User: How does a binder grip a helical surface that mixes oily side chains with charged ones, when burying the first is rewarding and taking water away from the second is costly? My target is a sigma-70 family RNA polymerase sigma factor from Paenibacillus, and my binder is a nanobody.

Target sequence: MNLEQLWDEYHEHVRYFVLHKTNHHTDTEDIVQMTFMKAYEGMARLQDEEKRRAWIFQIARNSIIDHFRKEKKTEILPDNVNIAREEPVADCN

Starting nanobody: QVQLVESGGGLVQPGRSLRLSCAASGYPLRFFYTAWYRQAPGKQRELVASISGLGRTEYADSVKGRFTISRDNGKNTVYLQMNSLKPEDTAVYYCNVGKGYYWGQGTQVTVSS

Predicted starting complex, target first:
């Protein structure tokens, strides 16, 4: 699977998830772009296609957290961002 | 691997045109923000033009009406058409994808008599 196929299959679901978590359209666009860039970089480690959805959503969750941390001294995550950062597992067992 | 290959820079006389290209491999540009930045010696890197994943364009005031950013999804390439070049356009021009996530190595544009 290449990045275009990954985008076509998951983009709308990831965007909806991120928008629901952040409630900010501008932040959502940036986070979704980061999610798919990271997914592209990690695709070589993905062994199990059945776990691809969980894997991409873990990247999305981490990208939400990383986005607000990279704002440097955003002291508080938005109230509707209530997830913990976890490392994505390419073979989510 | 994502690779960005910039081309089209060079030395030209004032009033002439150049077209810069940023070709991406392994990374479909049509989904993502892409921009041209430039940096002259002793100055900060500045945004020149950008195109969003949806095709919305923005330009620095200093280049409006002279420069045009465009994207060819079939060739996975973003262009900067630079018309009516002036000496103050002299800089290294950088292709950027993902609002700072990927950068090209830059291409020199020199506008001089």
């Amino acid at each position: 699977m290449n990045l275009e196929q990954l985008w076509d299959e998951y983009h709308e679901h990831v965007r909806y998830f991120v928008l629901h978590k952040t409630n900010h359209h501008t932040d959502t666009e940036d986070i979704v772009q980061m999610t798919f860039m990271k997914a592209y970089e990690g695709m070589a480690r993905l062994q199990d296609e059945e776990k691809r959805r969980a894997w991409i959503f873990q990247i999305a969750r981490n990208s939400i957290i990383d986005h607000f941390r990279k704002e440097k001294k955003t002291e508080i995550l938005p109230d509707n961002v209530n997830i913990a950062r976890e490392e994505p597992v390419a073979d989510c067992n | 691997q994502v690779q960005l290959v910039e081309s089209g820079g060079g030395l030209v006389q004032p009033g002439r045109s150049l077209r810069l290209s940023c070709a991406a491999s392994g990374y479909p540009l049509r989904f993502f923000y892409t921009a041209w930045y430039r940096q002259a010696p002793g100055k900060q890197r500045e945004l020149v033009a950008s195109i969003s994943g949806l095709g919305r364009t923005e330009y620095a005031d200093s280049v409006k009406g002279r420069f045009t950013i465009s994207r060819d999804n079939g060739k996975n390439t973003v262009y900067l058409q630079m018309n009516s070049l002036k000496p103050e356009d002299t800089a290294v021009y950088y292709c950027n994808v993902g609002k700072g996530y990927y950068w090209g190595q830059g291409t020199q544009v020199t506008v001089s008599s």

Expert: It needs nonpolar surface against the oily residues and polar partners for the charges it covers. Here the target offers Leu3, Trp7, Met34, Phe36, Met37 and Tyr40 for packing, alongside Glu4, Asp30, Gln33, Lys38 and Glu41. Numbering runs sequentially along each chain, not by an antibody scheme. Every structure and effect on binding I describe is computed, not measured.

User: Each round builds on the best design so far. Is Tyr102Trp expected to keep, gain or lose binding?

Expert: It is expected to keep it. In the binder's CDR3, Tyr102 rests on target Met37 and hydrogen-bonds to Glu41. Tryptophan does both and also packs against Glu41, but the larger ring brings no clear advantage, so tyrosine stays.

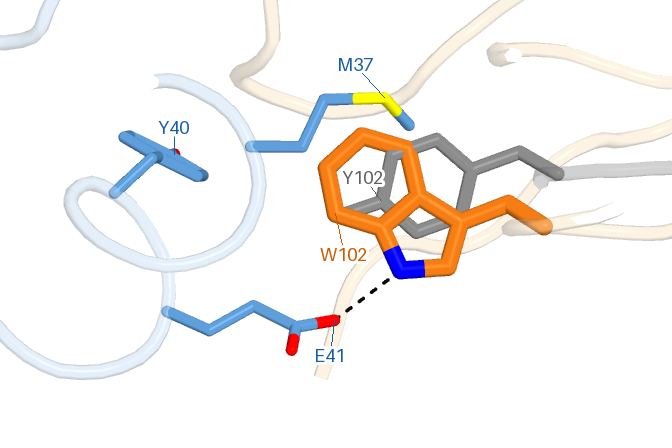
Tyr102Trp near target Met37, Tyr40 and Glu41, with the old side chain gray, the new one orange and target residues blue. These views use one predicted model apiece and draw its polar contacts as dashes; a bond that most other predictions lack is treated as absent in the text.

User: Does Tyr101Val make the binder stick better?

Expert: No, predicted binding stays roughly where it was. Tyr101, also in CDR3, lies against target Met34, Met37 and Glu41 and hydrogen-bonds to that glutamate. Valine retains only Met37, which suggests the other contacts add little on balance. The replacement is not kept.

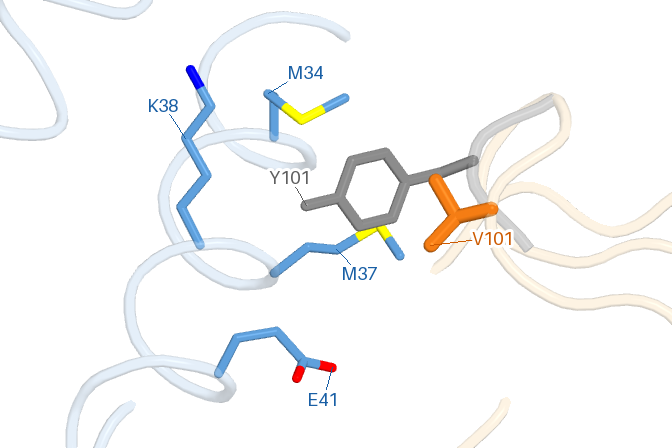
Tyr101Val beside target Met34, Met37, Lys38 and Glu41.

User: With Tyr101Phe, is binding tightened or loosened?

Expert: Seemingly neither, in the model. Phenylalanine preserves the ring's packing and adds target Lys38, but has no hydroxyl for Glu41. As with valine, that hydrogen bond looks dispensable, perhaps because water serves the glutamate equally well. Tyr101 remains.

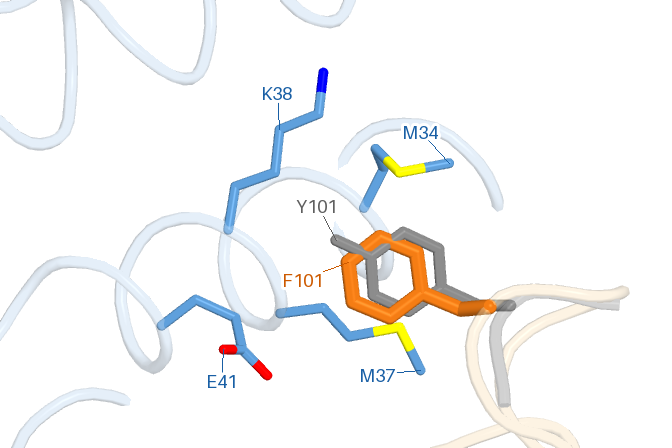
Tyr101Phe with target Met34, Met37, Lys38 and Glu41.

User: After Phe31His and Tyr33Asp together, how well does it bind?

Expert: Better than before, by prediction, and both CDR1 replacements are carried forward. Binder Phe31 packs on target Glu4 and Trp7; histidine stays against Trp7 and hydrogen-bonds to Glu4, plausibly a better partner for a carboxylate. Binder Tyr33 only grazes target Gln33, whereas aspartate packs against it and hydrogen-bonds through both side chain and backbone, despite sitting near the like charge of target Asp30. This round cannot divide the credit between them.

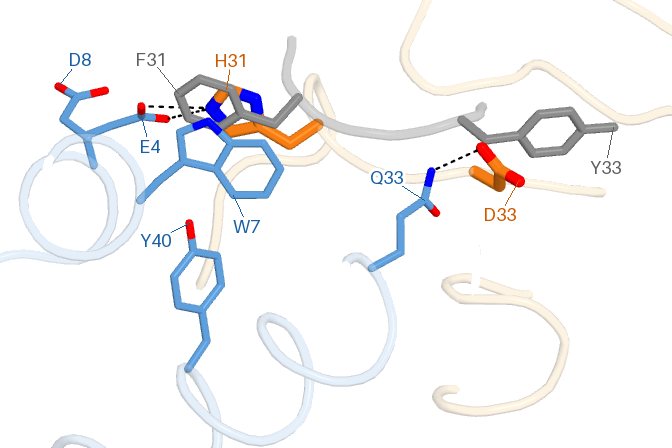
Phe31His and Tyr33Asp with target Glu4, Trp7 and Gln33.

User: Is Tyr27Phe likely to keep, gain or lose binding?

Expert: The prediction is a gain, and it joins the best design so far. Either ring at this CDR1 position lies on target Met37 and Tyr40. The differences appear nearby: binder Val2 now packs on Tyr40 and Glu41, and Pro28 on Glu4. Removing the hydroxyl may let this edge of the binder settle closer.

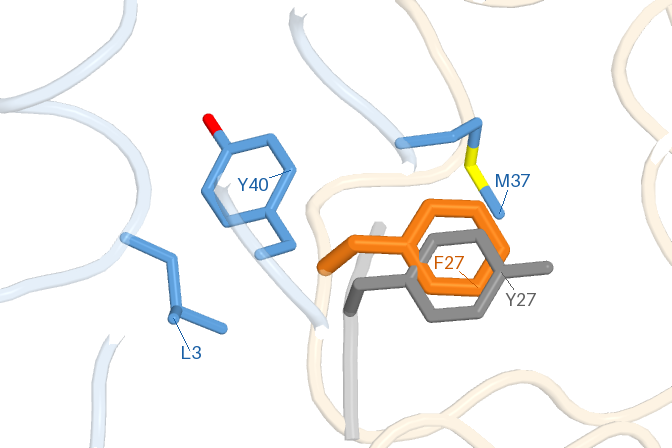
Tyr27Phe beside target Leu3, Met37 and Tyr40.

User: Does Tyr102Leu improve the grip?

Expert: Yes, it improves modelled binding and is kept. In the current design, Tyr102 packs on target Met37 and Glu41 without its earlier hydrogen bond. Leucine touches only Met37, and binder Phe32 loses its contact with Trp7, so the contacts do not explain the gain. Possibly an aliphatic side chain suits the methionine without crowding the glutamate as either aromatic ring might.

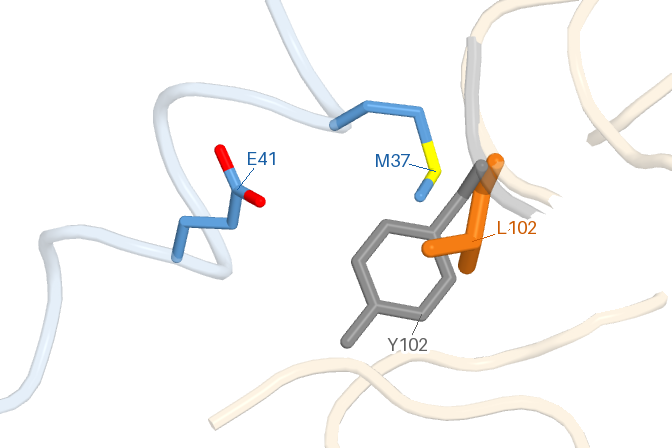
Tyr102Leu next to target Met37 and Glu41.

User: Does Thr34Val tighten or loosen binding?

Expert: Neither, as computed. At binder position 34 in CDR1, neither threonine nor the similarly shaped valine makes a lasting contact with the target, so exchanging a hydroxyl for a methyl has little to act on. Threonine stays.

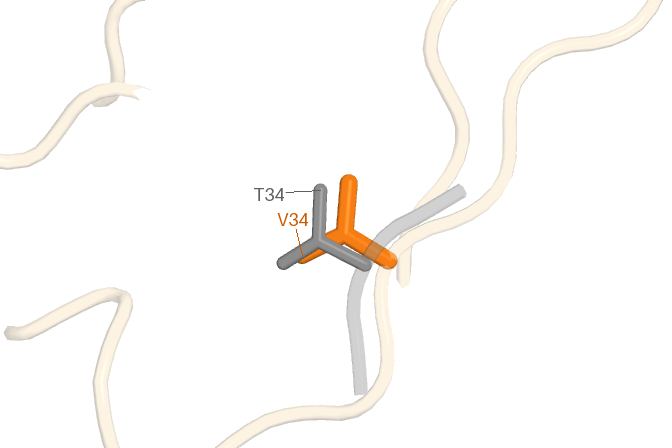
Thr34Val, with no target residue close enough to be drawn.

User: How well does it bind after Arg30Lys?

Expert: Probably about as well as before, the model says. Binder Arg30 in CDR1 forms a salt bridge with target Glu4, which lysine only brushes. The bridge may be worth little, or a nearby positive charge may be enough. Arginine is retained.

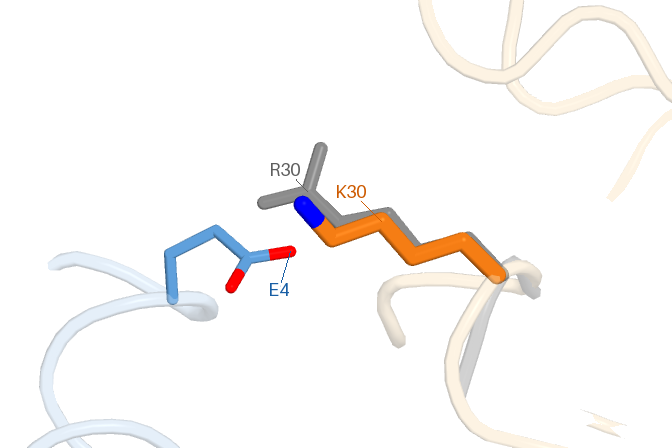
Arg30Lys beside target Glu4.

User: Should I expect Gly53Ser to keep, gain or lose binding?

Expert: Expect a gain, and serine is carried forward. Gly53 in the binder's CDR2 has no stable contact with the target, and serine just reaches target Gln33. So faint a touch hardly explains the result; serine might also steady the loop, since it allows fewer backbone conformations than glycine.

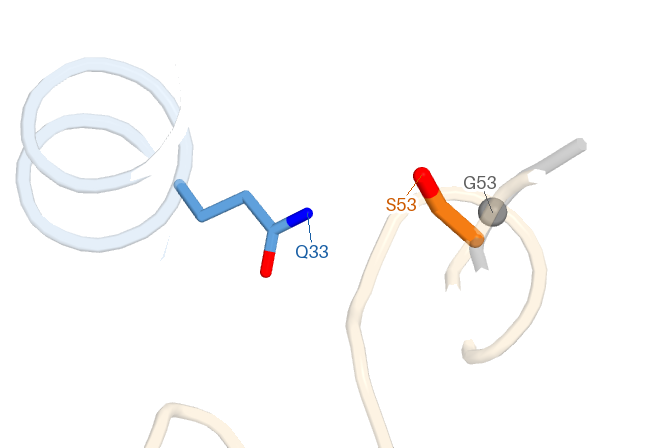
Gly53Ser near target Gln33.

User: Do Gly26Leu and Asp33Arg together make it stick better?

Expert: No, they make predicted binding much worse, and both are dropped. Leucine at binder position 26 in CDR1 skims target Leu3 and Tyr40, just as glycine does. Arginine at 33 keeps the backbone hydrogen bond to target Gln33 but loses aspartate's side-chain bond and packing, and forms no salt bridge with target Asp30. Binder Pro28 also leaves Leu3. Either replacement, or both, could be responsible.

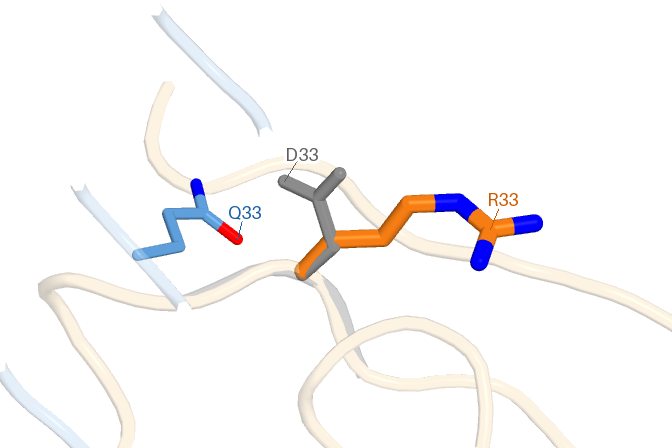
Asp33Arg beside target Gln33.

User: With Asp33Gln alone, is binding tightened or loosened?

Expert: Loosened, by the look of the prediction, so aspartate stays. Glutamine removes the like-charge pairing with target Asp30 but, like arginine, holds target Gln33 only through the backbone. I infer that the short carboxylate is well placed to accept a hydrogen bond from that amide, and that this outweighs the repulsion.

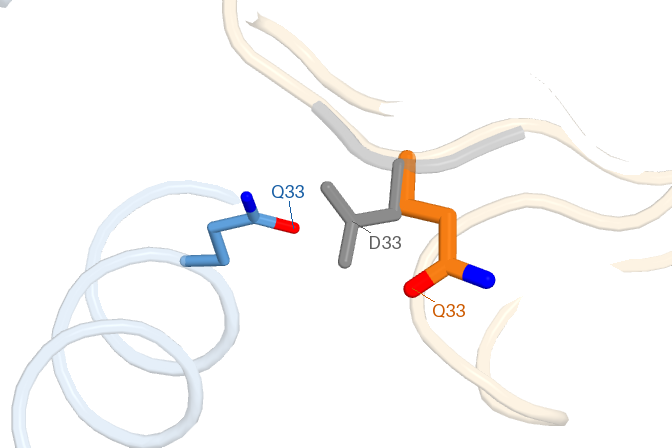
Asp33Gln with target Gln33.

User: How does it bind after Phe27Tyr?

Expert: It is predicted to bind far less well, and Phe27 stays. Binder Phe27 covers target Met37 and Tyr40, while tyrosine now reaches only Met37. This agrees with the earlier exchange in the opposite direction: the hydroxyl seems a poor fit in this largely nonpolar spot.

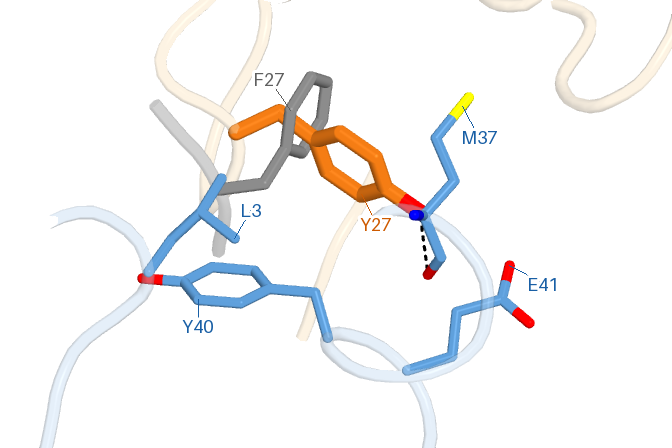
Phe27Tyr among target Leu3, Met37, Tyr40 and Glu41.

User: Is Pro28Trp expected to keep, gain or lose binding?

Expert: It is expected to lose a great deal and is discarded. Pro28 in the binder's CDR1 nestles against target Leu3, Glu4 and Tyr40, whereas tryptophan merely grazes Glu4. Proline's compact ring probably fits this space, and its constrained backbone may hold the loop in shape.

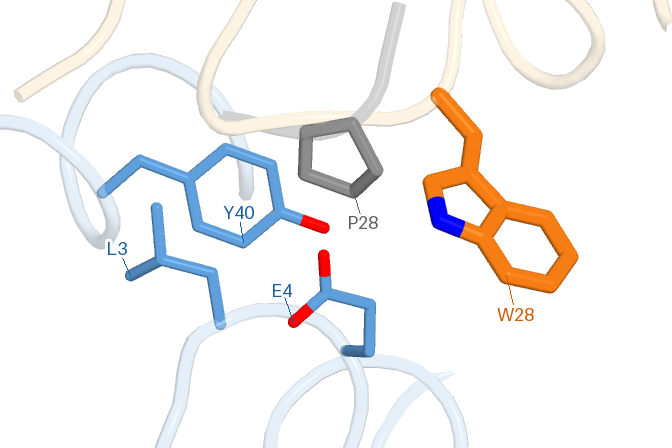
Pro28Trp with target Leu3, Glu4 and Tyr40.

User: Does Pro28Glu make the binder stick better?

Expert: No, it makes computed binding worse, though less severely than tryptophan. Glutamate still packs against target Glu4, but puts a negative charge beside it and gives up Leu3 and Tyr40. Both replacements lose those two contacts, which points to proline's fit as the thing that matters. Pro28 remains.

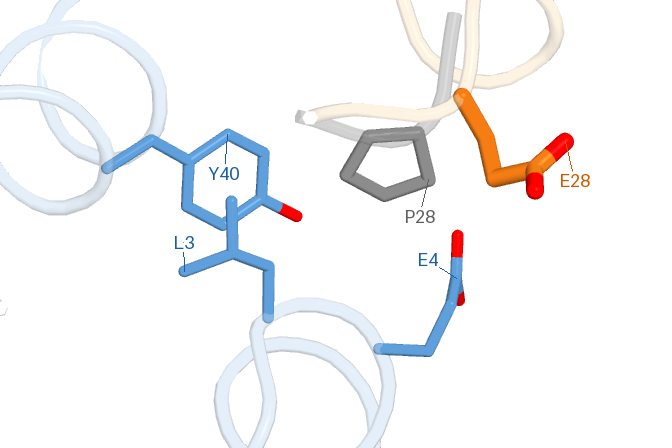
Pro28Glu near target Leu3, Glu4 and Tyr40.

User: With Gly26Asn and Gly98Tyr, is binding tightened or loosened?

Expert: Greatly loosened in the model, and neither is kept. Asparagine at 26 has the same faint contacts as glycine. In CDR3, Gly98 hardly meets target Met34, while tyrosine packs on target Asp30, Gln33 and Met34 and hydrogen-bonds to the Asp30 backbone. However, binder Lys99 stops packing on that aspartate, and Tyr101 leaves Met34. The new ring may displace its neighbors, though the blame cannot be assigned to one replacement.

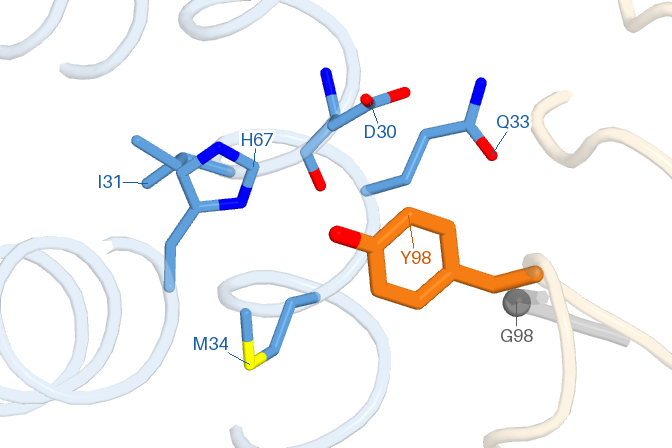
Gly98Tyr with target Asp30, Gln33 and Met34.

User: After Gly26Val, how well does it bind?

Expert: Less well than before, by prediction, so glycine stays. Valine trades the light touches on target Leu3 and Tyr40 for real packing on Leu3, which does not explain a loss. Its branching next to the backbone might strain the binder's loop.

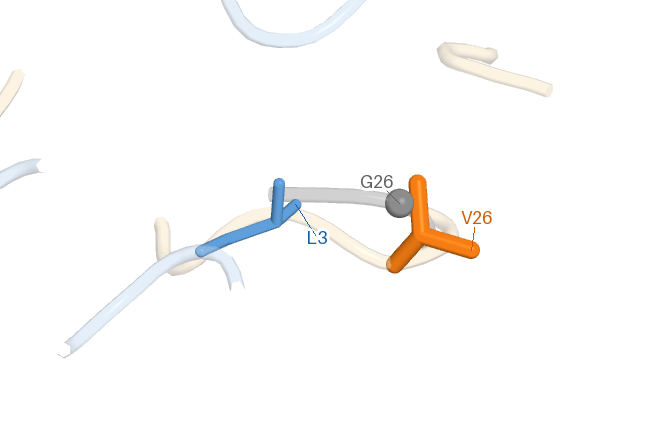
Gly26Val beside target Leu3.

User: Is Phe32Ile likely to keep, gain or lose binding?

Expert: A loss is predicted, and it is not kept. Phe32 in the binder's CDR1 spans target Gln33, Phe36, Met37 and Tyr40. Isoleucine keeps Gln33 and Met37 but misses both aromatic residues, and binder Leu102 also slips off Met37. Being hydrophobic is apparently not enough without the ring's reach and flat face.

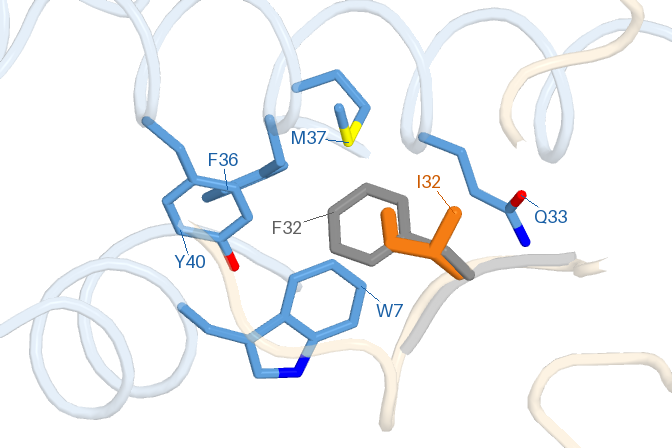
Phe32Ile among target Gln33, Phe36, Met37 and Tyr40.

User: Does Gly26Tyr make it stick better?

Expert: No, modelled binding stays about level, and glycine is retained. Tyrosine, like glycine, only skirts target Leu3 and Tyr40. Since so large a residue is tolerated at binder position 26, size alone is unlikely to explain valine's result.

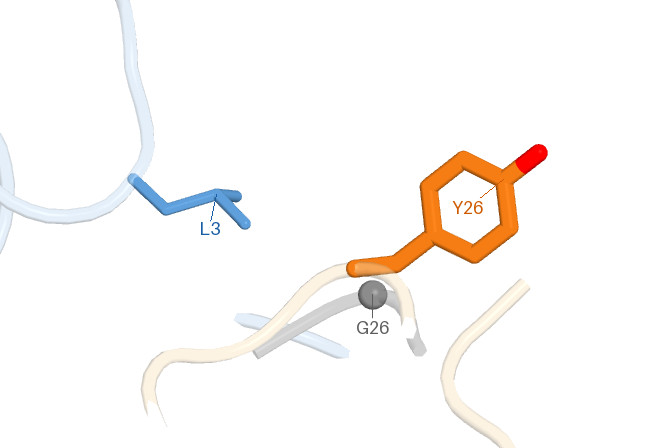
Gly26Tyr near target Leu3.

User: Which design comes out best overall?

Expert: The one carrying Tyr27Phe, Phe31His, Tyr33Asp, Gly53Ser and Tyr102Leu. It is predicted to bind far better than the starting nanobody, and its interface is modelled with confidence.

Final sequence: QVQLVESGGGLVQPGRSLRLSCAASGFPLRHFDTAWYRQAPGKQRELVASISSLGRTEYADSVKGRFTISRDNGKNTVYLQMNSLKPEDTAVYYCNVGKGYLWGQGTQVTVSS

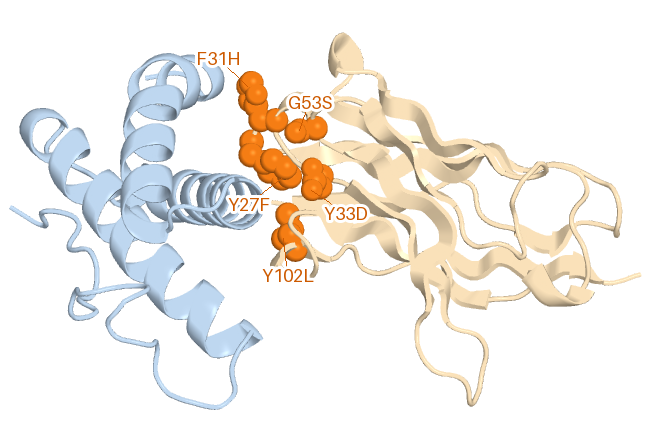
The whole final complex, with the target pale blue, the binder pale orange and the side chains that differ from the start as orange spheres.

User: So what does this target want from a binder?

Expert: The predictions favor a close nonpolar fit from CDR1: Phe27 on target Met37 and Tyr40, compact Pro28 against Leu3, Glu4 and Tyr40, and aromatic Phe32 reaching Phe36 and Tyr40. From CDR3, they prefer leucine to an aromatic ring at 102, against Met37.

Around that core, they favor well-placed polar groups: the short binder Asp33 bonding to target Gln33, and serine at 53 close by. His31 hydrogen-bonds to target Glu4 and Trp7 in the final model, although its own contribution is never isolated. Binder Arg30 and Lys99 form salt bridges with target Glu4 and Asp30 respectively, but lysine does about as well at 30, and position 99 is untested. Binder positions 34 and 101 tolerate the replacements tried.

The predictions argue against a hydroxyl on the ring at 27, bulk or negative charge at 28, isoleucine at 32, a longer side chain such as glutamine at 33, and valine at 26. Tyrosine at 98 is suspect, though seen only in a pair. Extra contacts alone do not reliably improve predicted binding here, so judge each side chain by its fit and by what happens to its neighbors.